# Reading an antibody interface on a bacterial ASCH domain

Let us begin with a tryptophan. It sat on a strand of our target, a bacterial ASCH domain-containing protein, where both chains of the starting antibody Fv met it.

The target: MERALIIKKVWLDKIFDEGKVWEMRSSRTQITGKIGLIESGSGLILGEAELTGCSQLPIPKDKGLIKYHHIEDLDMLDKWKYAWFLSRARRFHKPIPYHHPPGAVIWVRL

The starting Fv: VH: QVQLQESGPGLVKPSQTLSLTCSFSGFSISNVGYAVGWIRQPSGKGLEWLAHIYVSDLTEYNPSLKSRLTISKDTSKNQVSLKITSVTAADTAVYFCARLQNILGAKDSWGQGTLVTVSS VL: DIQMTQSTSSLSASVGDRVTITCRASQSDIYFLNWYQQKPGKAVKLLIYWKSYLQSGVPSRFSGSGSGTDYTLTISSLQQEDFATYFCQQSEGYPLTFGQGTKLEIK

Predicted complex (target, then binder):
Amino acid sequence: MERALIIKKVWLDKIFDEGKVWEMRSSRTQITGKIGLIESGSGLILGEAELTGCSQLPIPKDKGLIKYHHIEDLDMLDKWKYAWFLSRARRFHKPIPYHHPPGAVIWVRL
Amino acid sequence: QVQLQESGPGLVKPSQTLSLTCSFSGFSISNVGYAVGWIRQPSGKGLEWLAHIYVSDLTEYNPSLKSRLTISKDTSKNQVSLKITSVTAADTAVYFCARLQNILGAKDSWGQGTLVTVSS
Amino acid sequence: DIQMTQSTSSLSASVGDRVTITCRASQSDIYFLNWYQQKPGKAVKLLIYWKSYLQSGVPSRFSGSGSGTDYTLTISSLQQEDFATYFCQQSEGYPLTFGQGTKLEIK
């Protein structure tokens, strides 16, 4: 894997443990394939997933979609408009340390 | 104009490998929003999803057939291929390729289908 | 596996009728529920996605709805060109599965 995605702990735990498959972001991405998953602020890659694509349009504020993105407060979708589709997320048995580039907030190139 | 067209052998003998090709235009398999896959329909029966492949090379297969299926793509030719090994009469069907629009979870464009008959 | 059941295999109706076609899922809370139209010799056509969203280019007389395990496709005023076979399909989970189809015939 060439890249890892930085995710806050609350959302990353839902990806690993609660079936969250849509990581909501403010913009689209052209990156696809296997990615590492970094817990924000940890200095660690905790696992991996397959990024299969992203939504081309903003995700509607529909309670029926909460089971995919796990955002109960739908007003948050005014900022986090786009779903990045994750599949086959798994937690590593042993987290992998990495060097955090100054200023990186979304992606880390590995 | 999105178009998909299936090509296949028409007739295949039992125990052989069935090979199908989907050629498409009006979109690229390199688009992160799409996957291309295969659905079949035996005569007078319903539709059965077989497999699809994403731009990331992630593949999904119908688990009832997974041991016999291989899906692959050729991005430069805008083609997706399916192989089914060890065919029997139960594999006789019309085979469709279709584009999955990822966010919709729906096959929004289909080919016209190609009939494949498995017979001695 | 999620099974989709269309218990009515064929339905007769007249032009102008309101027609409802039903589909039942083996589990509840299906969001990615789609409806397709199939005519002999033609490519299959997407009508409805996300239970109730109309695909571009599809006439507004088509609508979809559903909750729990029960989903419906409605044609508000049947037209001559609507005689076809209709399938529901779920993309909530793998394998992707279709209902058996409902053939709509002219009375």

Every structure here was predicted, and every change in binding was a model's judgment of those structures, with nothing measured. Numbering runs sequentially along each chain, without an antibody scheme. Binder residues are called heavy or light; all others belong to the target.

That tryptophan, Trp22, touched heavy Ile103 and light Phe32. To one side, the heavy chain covered Thr32, Glu50, Thr52, Phe85 and Arg88. To the other, the light chain lay along a helix bearing Lys67 and Tyr68. Each trial was compared with the baseline, the best design up to that point.

## 1. Heavy Ile103Met

Heavy Ile103Met, in CDR-H3, was predicted to be helpful and entered the baseline. Isoleucine had rested against Trp22, Ser55, Ile59 and Phe85, whereas methionine lay against Thr52 and Phe85. A flexible, unbranched chain may have settled more easily here, though the contacts alone did not explain the gain.

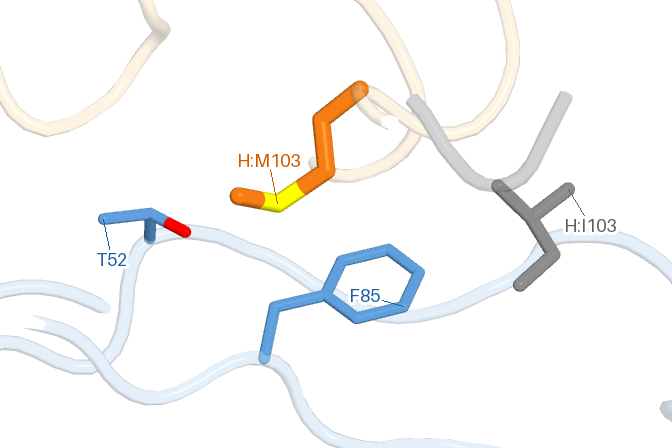
Heavy Ile103Met near Thr52 and Phe85, with the old binder laid onto the new pose, the old side chain gray, the new orange and target residues blue. Each close-up shows one of several predicted models, with close polar atoms joined by dashes; a bond that most other predictions lack is treated as absent in the text.

## 2. Heavy Leu58Trp

In CDR-H2, heavy Leu58Trp was expected to hurt, so leucine stayed. Leucine had touched Thr52, and tryptophan also reached Glu50, Ser87 and Arg88. But heavy Val55 lost Thr32, and light Tyr31 lost its Gly64 contact and its hydrogen bond to Asp62. Accommodating the large ring may have shifted the whole binder.

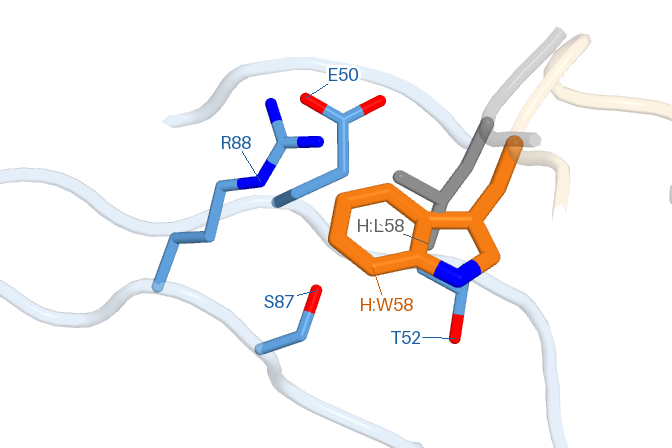
Heavy Leu58Trp with Glu50, Thr52, Ser87 and Arg88.

## 3. Heavy Tyr34Phe

Heavy Tyr34Phe, in CDR-H1, was predicted to be harmless but no improvement, and was not kept. Tyrosine had only grazed Gln56, and phenylalanine held no lasting contact, although heavy Asn102 gained a hydrogen bond to the Thr52 backbone. The hydroxyl seemed dispensable.

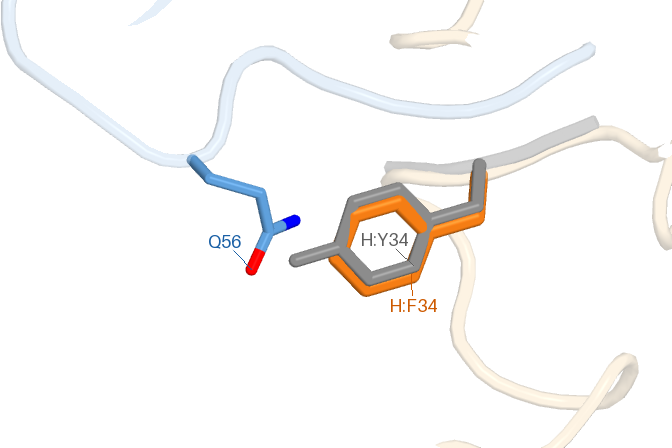
Heavy Tyr34Phe beside Gln56.

## 4. Heavy Gly105Arg

Heavy Gly105Arg was expected to help greatly and was carried forward. This CDR-H3 glycine had made no stable contact, and arginine merely brushed Val21, Trp22 and Tyr68.

Now consider the neighbours. Heavy Met103 left Phe85 for Ser55, Leu57 and Ile59, while heavy Leu104 lost Trp22 and heavy Leu58 lost Thr52. Replacing a flexible glycine may have reshaped the loop, seating methionine against a largely hydrophobic stretch of the target.

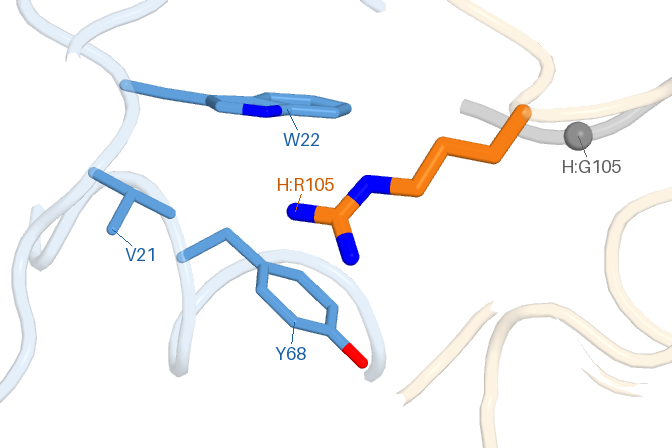
Heavy Gly105Arg with Val21, Trp22 and Tyr68.

## 5. Light Asp29Glu

Light Asp29Glu, in CDR-L1, was predicted to be neutral, and the baseline stood. Both residues made a backbone hydrogen bond to Lys67, an interaction that need not depend on side-chain length.

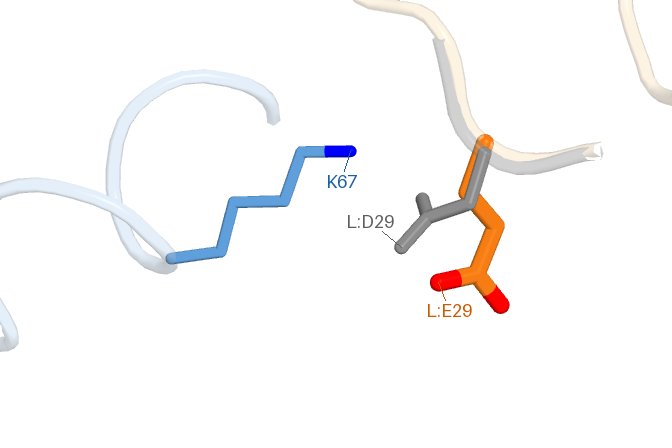
Light Asp29Glu beside Lys67.

## 6. Heavy Met103Ile

The reversal, heavy Met103Ile, was expected to hurt badly, so methionine remained. Isoleucine kept Ser55 and Ile59 and recovered Trp22 and Phe85, but gave up Leu57; heavy Leu58 also regained Thr52. Touching more residues was evidently not enough. Methionine's reach and lack of branching probably suited this surface better.

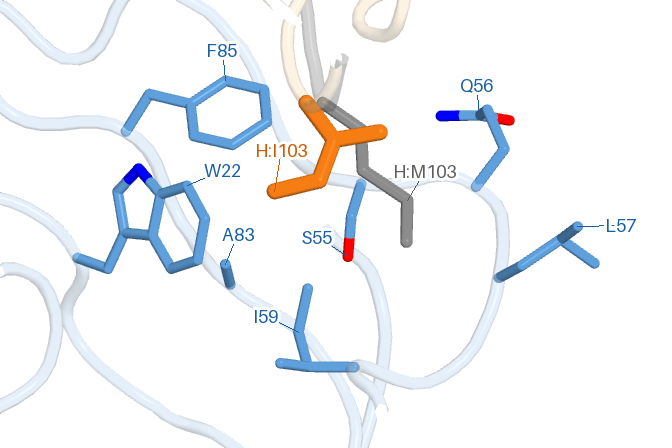
Heavy Met103Ile among Trp22, Ser55, Leu57, Ile59 and Phe85.

## 7. Heavy Leu58Tyr

Heavy Leu58Tyr was expected neither to help nor to hurt, and was set aside. Leucine by now leaned on Glu50 and Arg88. Tyrosine added Thr52, Ser87 and a hydrogen bond to Arg88, and heavy Tyr34 settled against Gln56. Why these additions brought no benefit was unclear.

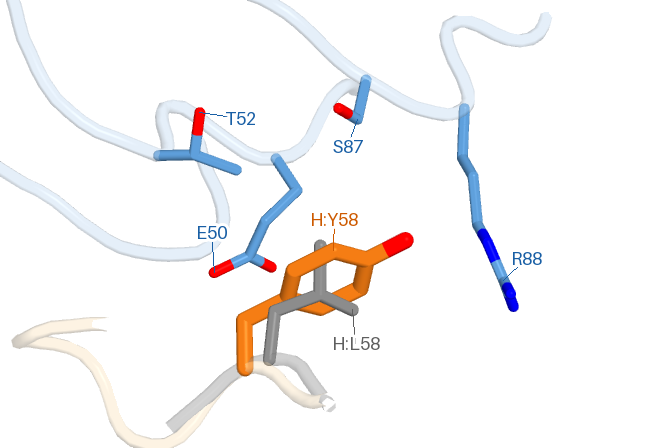
Heavy Leu58Tyr with Glu50, Thr52, Ser87 and Arg88.

## 8. Heavy Tyr54Phe

Heavy Tyr54Phe, in CDR-H2, was predicted to be harmless, without displacing the baseline. Either ring lay against Thr52, suggesting that this contact had little need of the hydroxyl.

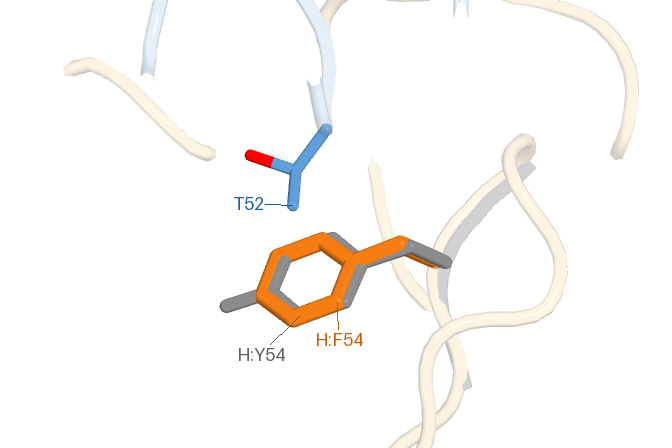
Heavy Tyr54Phe beside Thr52.

## 9. Heavy Ser56Arg + light Asp29Ile

Heavy Ser56Arg + light Asp29Ile was predicted to be very harmful and was dropped. The CDR-H2 serine had nestled against Thr32 and hydrogen-bonded to Glu50, while the aspartate had its backbone bond to Lys67. The edited binder could not be placed reliably, leaving no new contacts to interpret and no way to divide the blame.

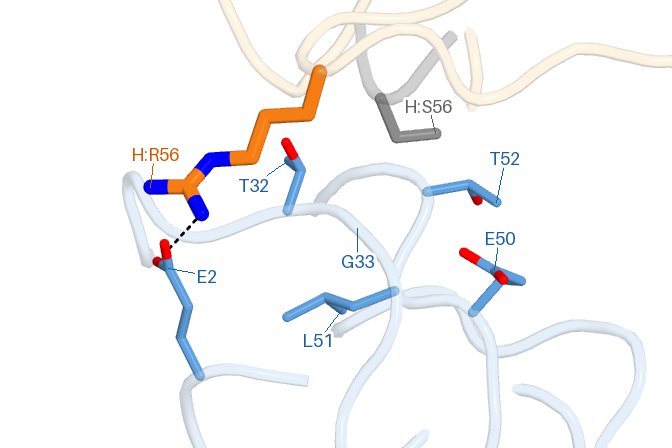
Heavy Ser56Arg with Thr32, Gly33, Glu50 and Thr52.

## 10. Heavy Ser56His

Heavy Ser56His was expected to hurt severely, and serine stayed. Histidine preserved the Thr32 contact and the Glu50 hydrogen bond while spreading onto Gly33 and Thr52. However, the bond between the backbones of heavy Val32 and Cys54 disappeared. The ring may have been too large, prying the neighbouring loop away.

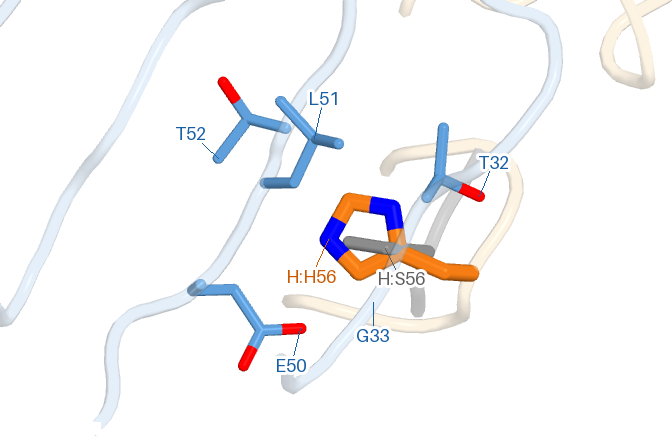
Heavy Ser56His with Thr32, Gly33, Glu50 and Thr52.

## 11. Heavy Val32Tyr + heavy Ser56Asn

Together, heavy Val32Tyr + heavy Ser56Asn were predicted to be very harmful, and neither was kept. In CDR-H1, tyrosine retained Gln30 and Thr32 and added Gly53, but lost the backbone bond with Cys54. Asparagine kept serine's partners, yet heavy Tyr54 came off Thr52 and heavy Leu58 off Glu50. Crowding around Thr32 was plausible, from either edit or both.

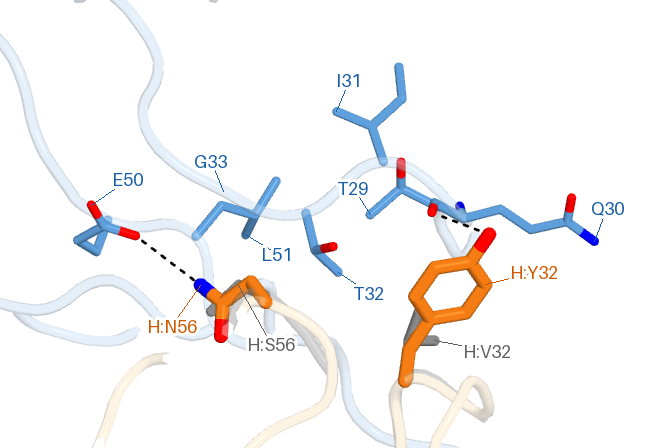
Heavy Val32Tyr + heavy Ser56Asn around Gln30, Thr32, Gly33 and Glu50.

## 12. Heavy Leu58Lys

Heavy Leu58Lys was expected to hurt and was discarded. Lysine maintained contact with Glu50 and Arg88 and added Thr52, but brought its positive charge close to Arg88. That repulsion likely outweighed any attraction to the glutamate.

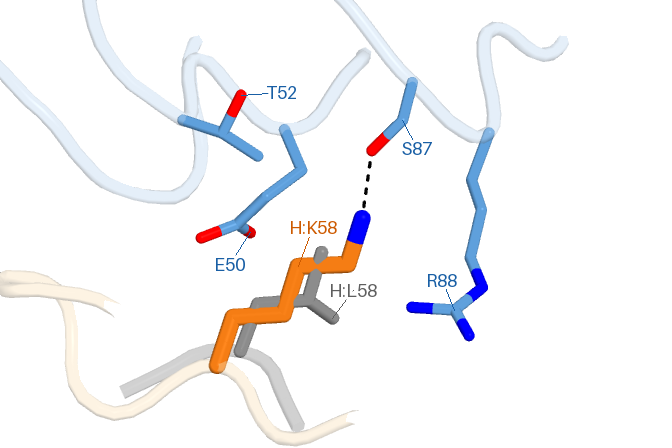
Heavy Leu58Lys with Glu50, Thr52, Ser87 and Arg88.

## 13. Light Asp29Tyr

Light Asp29Tyr was predicted to make little difference, so aspartate remained. The backbone bond to Lys67 survived even the exchange of an acid for an aromatic ring, suggesting that the charge mattered little.

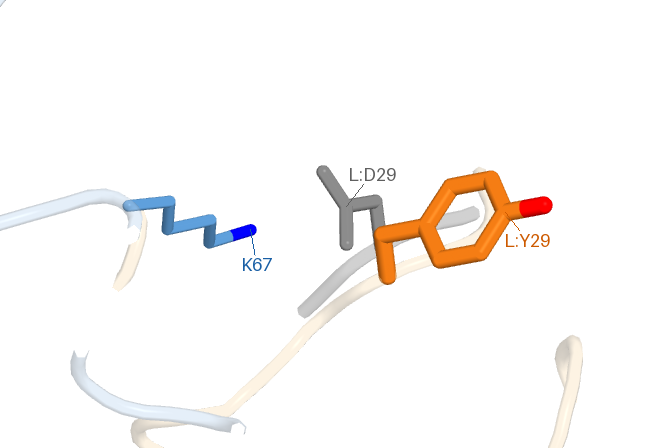
Light Asp29Tyr beside Lys67.

## 14. Heavy Arg105Leu

Heavy Arg105Leu was predicted to be harmful, and arginine kept its place. Leucine lost the glancing contacts with Val21, Trp22 and Tyr68, though light Phe32 gained Leu65. So replacing glycine was probably only part of arginine's contribution; its length or charge may also have counted.

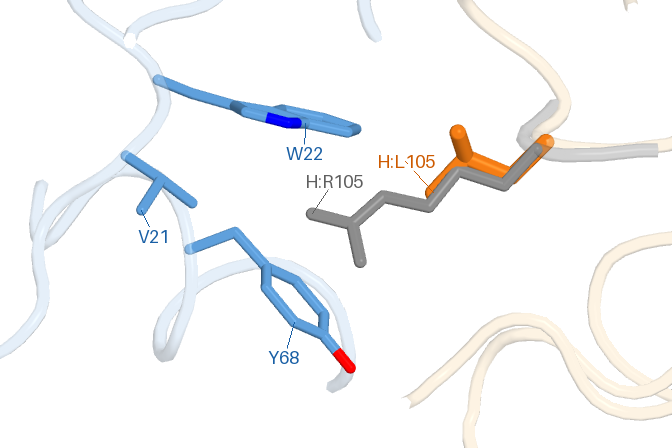
Heavy Arg105Leu with Val21, Trp22 and Tyr68.

## 15. Heavy Ser56Asn

On its own, heavy Ser56Asn was expected to hurt greatly and was rejected. Asparagine still touched Thr32 and bonded to Glu50, and it also met Gly33. Even modest extra bulk seemed unwelcome. This edit could have accounted for trial 11, leaving the effect of heavy Val32Tyr unresolved.

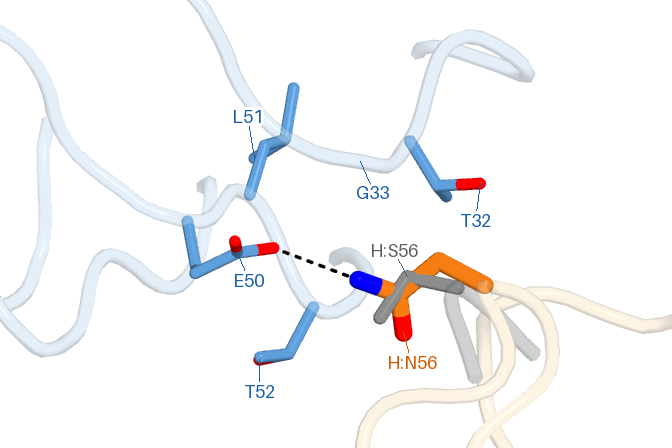
Heavy Ser56Asn with Thr32, Gly33, Glu50 and Thr52.

## 16. Heavy Lys107Phe

Heavy Lys107Phe, in CDR-H3, was predicted to be neutral and was not adopted. Neither side chain engaged the target consistently, which probably explained why so different a chemistry passed unnoticed.

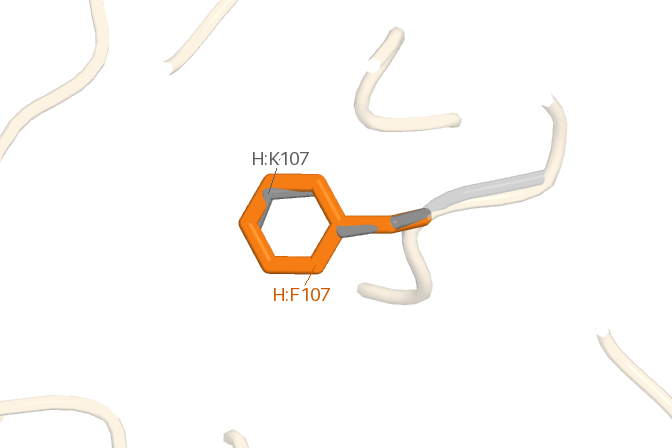
Heavy Lys107Phe, with no target residue near enough to draw.

## 17. Heavy Gly33Ser + heavy Tyr54Ser

Heavy Gly33Ser + heavy Tyr54Ser was expected to hurt badly, and the baseline held. The CDR-H1 glycine had skimmed Cys54 and Gln56; its replacement hydrogen-bonded to Arg28, and heavy Gln101 gained a bond to Gln56. Against that, heavy Ser54 lost the ring's hold on Thr52, heavy Val32 its backbone bond with Cys54, and heavy Leu58 its Glu50 contact. Losing the ring, the glycine or both could have been responsible.

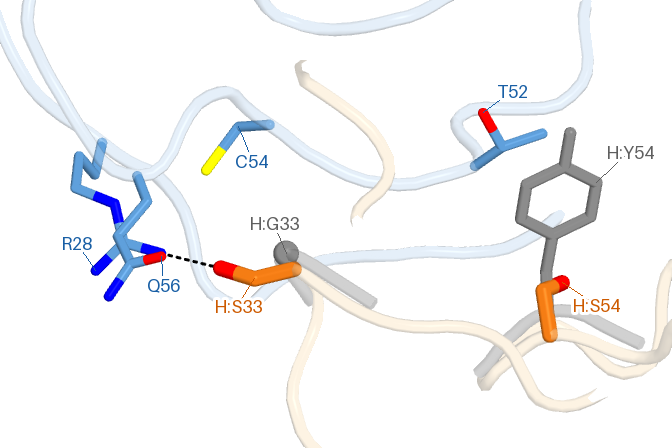
Heavy Gly33Ser + heavy Tyr54Ser with Arg28, Thr52, Cys54 and Gln56.

## 18. Heavy Asn102Leu + light Lys51Ile

Heavy Asn102Leu + light Lys51Ile was predicted to be helpful, and both edits were kept. In CDR-H3, leucine rested on Phe85 as asparagine had, while heavy Val55 lost Thr32. Light position 51, in CDR-L2, had no persistent contact before or after. A hydrocarbon may have suited the phenyl ring better than an amide did, but neither edit was tested alone.

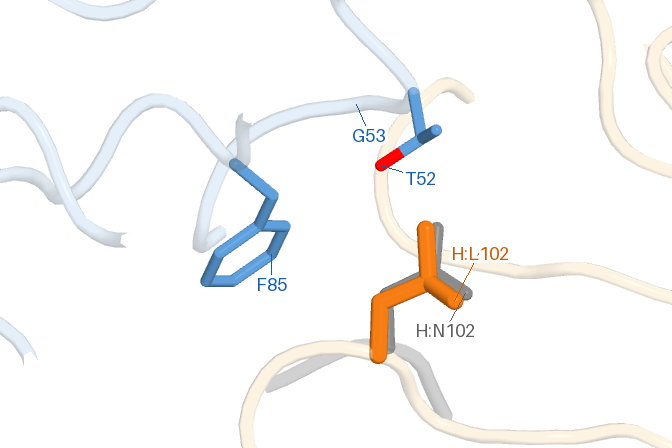
Heavy Asn102Leu with Thr52, Gly53 and Phe85.

## The resulting design

The best design carried heavy Asn102Leu + heavy Ile103Met + heavy Gly105Arg + light Lys51Ile. It was predicted to bind far better than the start, with a confidently modelled interface.

Its sequence: VH: QVQLQESGPGLVKPSQTLSLTCSFSGFSISNVGYAVGWIRQPSGKGLEWLAHIYVSDLTEYNPSLKSRLTISKDTSKNQVSLKITSVTAADTAVYFCARLQLMLRAKDSWGQGTLVTVSS VL: DIQMTQSTSSLSASVGDRVTITCRASQSDIYFLNWYQQKPGKAVKLLIYWISYLQSGVPSRFSGSGSGTDYTLTISSLQQEDFATYFCQQSEGYPLTFGQGTKLEIK

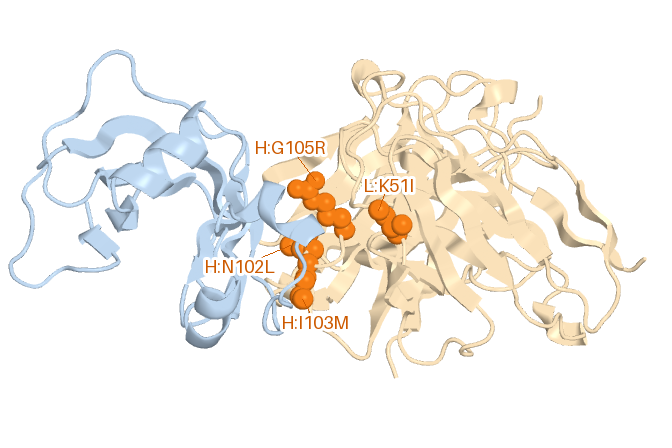
The whole final complex, with the target pale blue, the binder pale orange and side chains that differ from the start as orange spheres.

So what did this target want? In CDR-H3, the predictions favored flexible methionine at heavy 103 against Ser55, Leu57 and Ile59, and arginine at heavy 105. Leucine at heavy 102, on Phe85, was favored in company with light Ile51.

Across the other heavy loops, they favored a small serine at heavy 56 bonding to Glu50, an aromatic ring at heavy 54 on Thr52, leucine or tyrosine at heavy 58, and an intact backbone bond from heavy Val32 to Cys54.

Other contacts persisted untested: salt bridges from heavy Glu60 to Arg88 and light Glu92 to Lys67, and the rings of light Tyr31, light Phe32 and light Trp50 across Trp22, Pro60 and the helix. Light 29, heavy 34 and heavy 107 tolerated what was tried.

The predictions argued against enlarging heavy 56, placing tryptophan or a positive charge at heavy 58, returning isoleucine to heavy 103, and using glycine or leucine at heavy 105.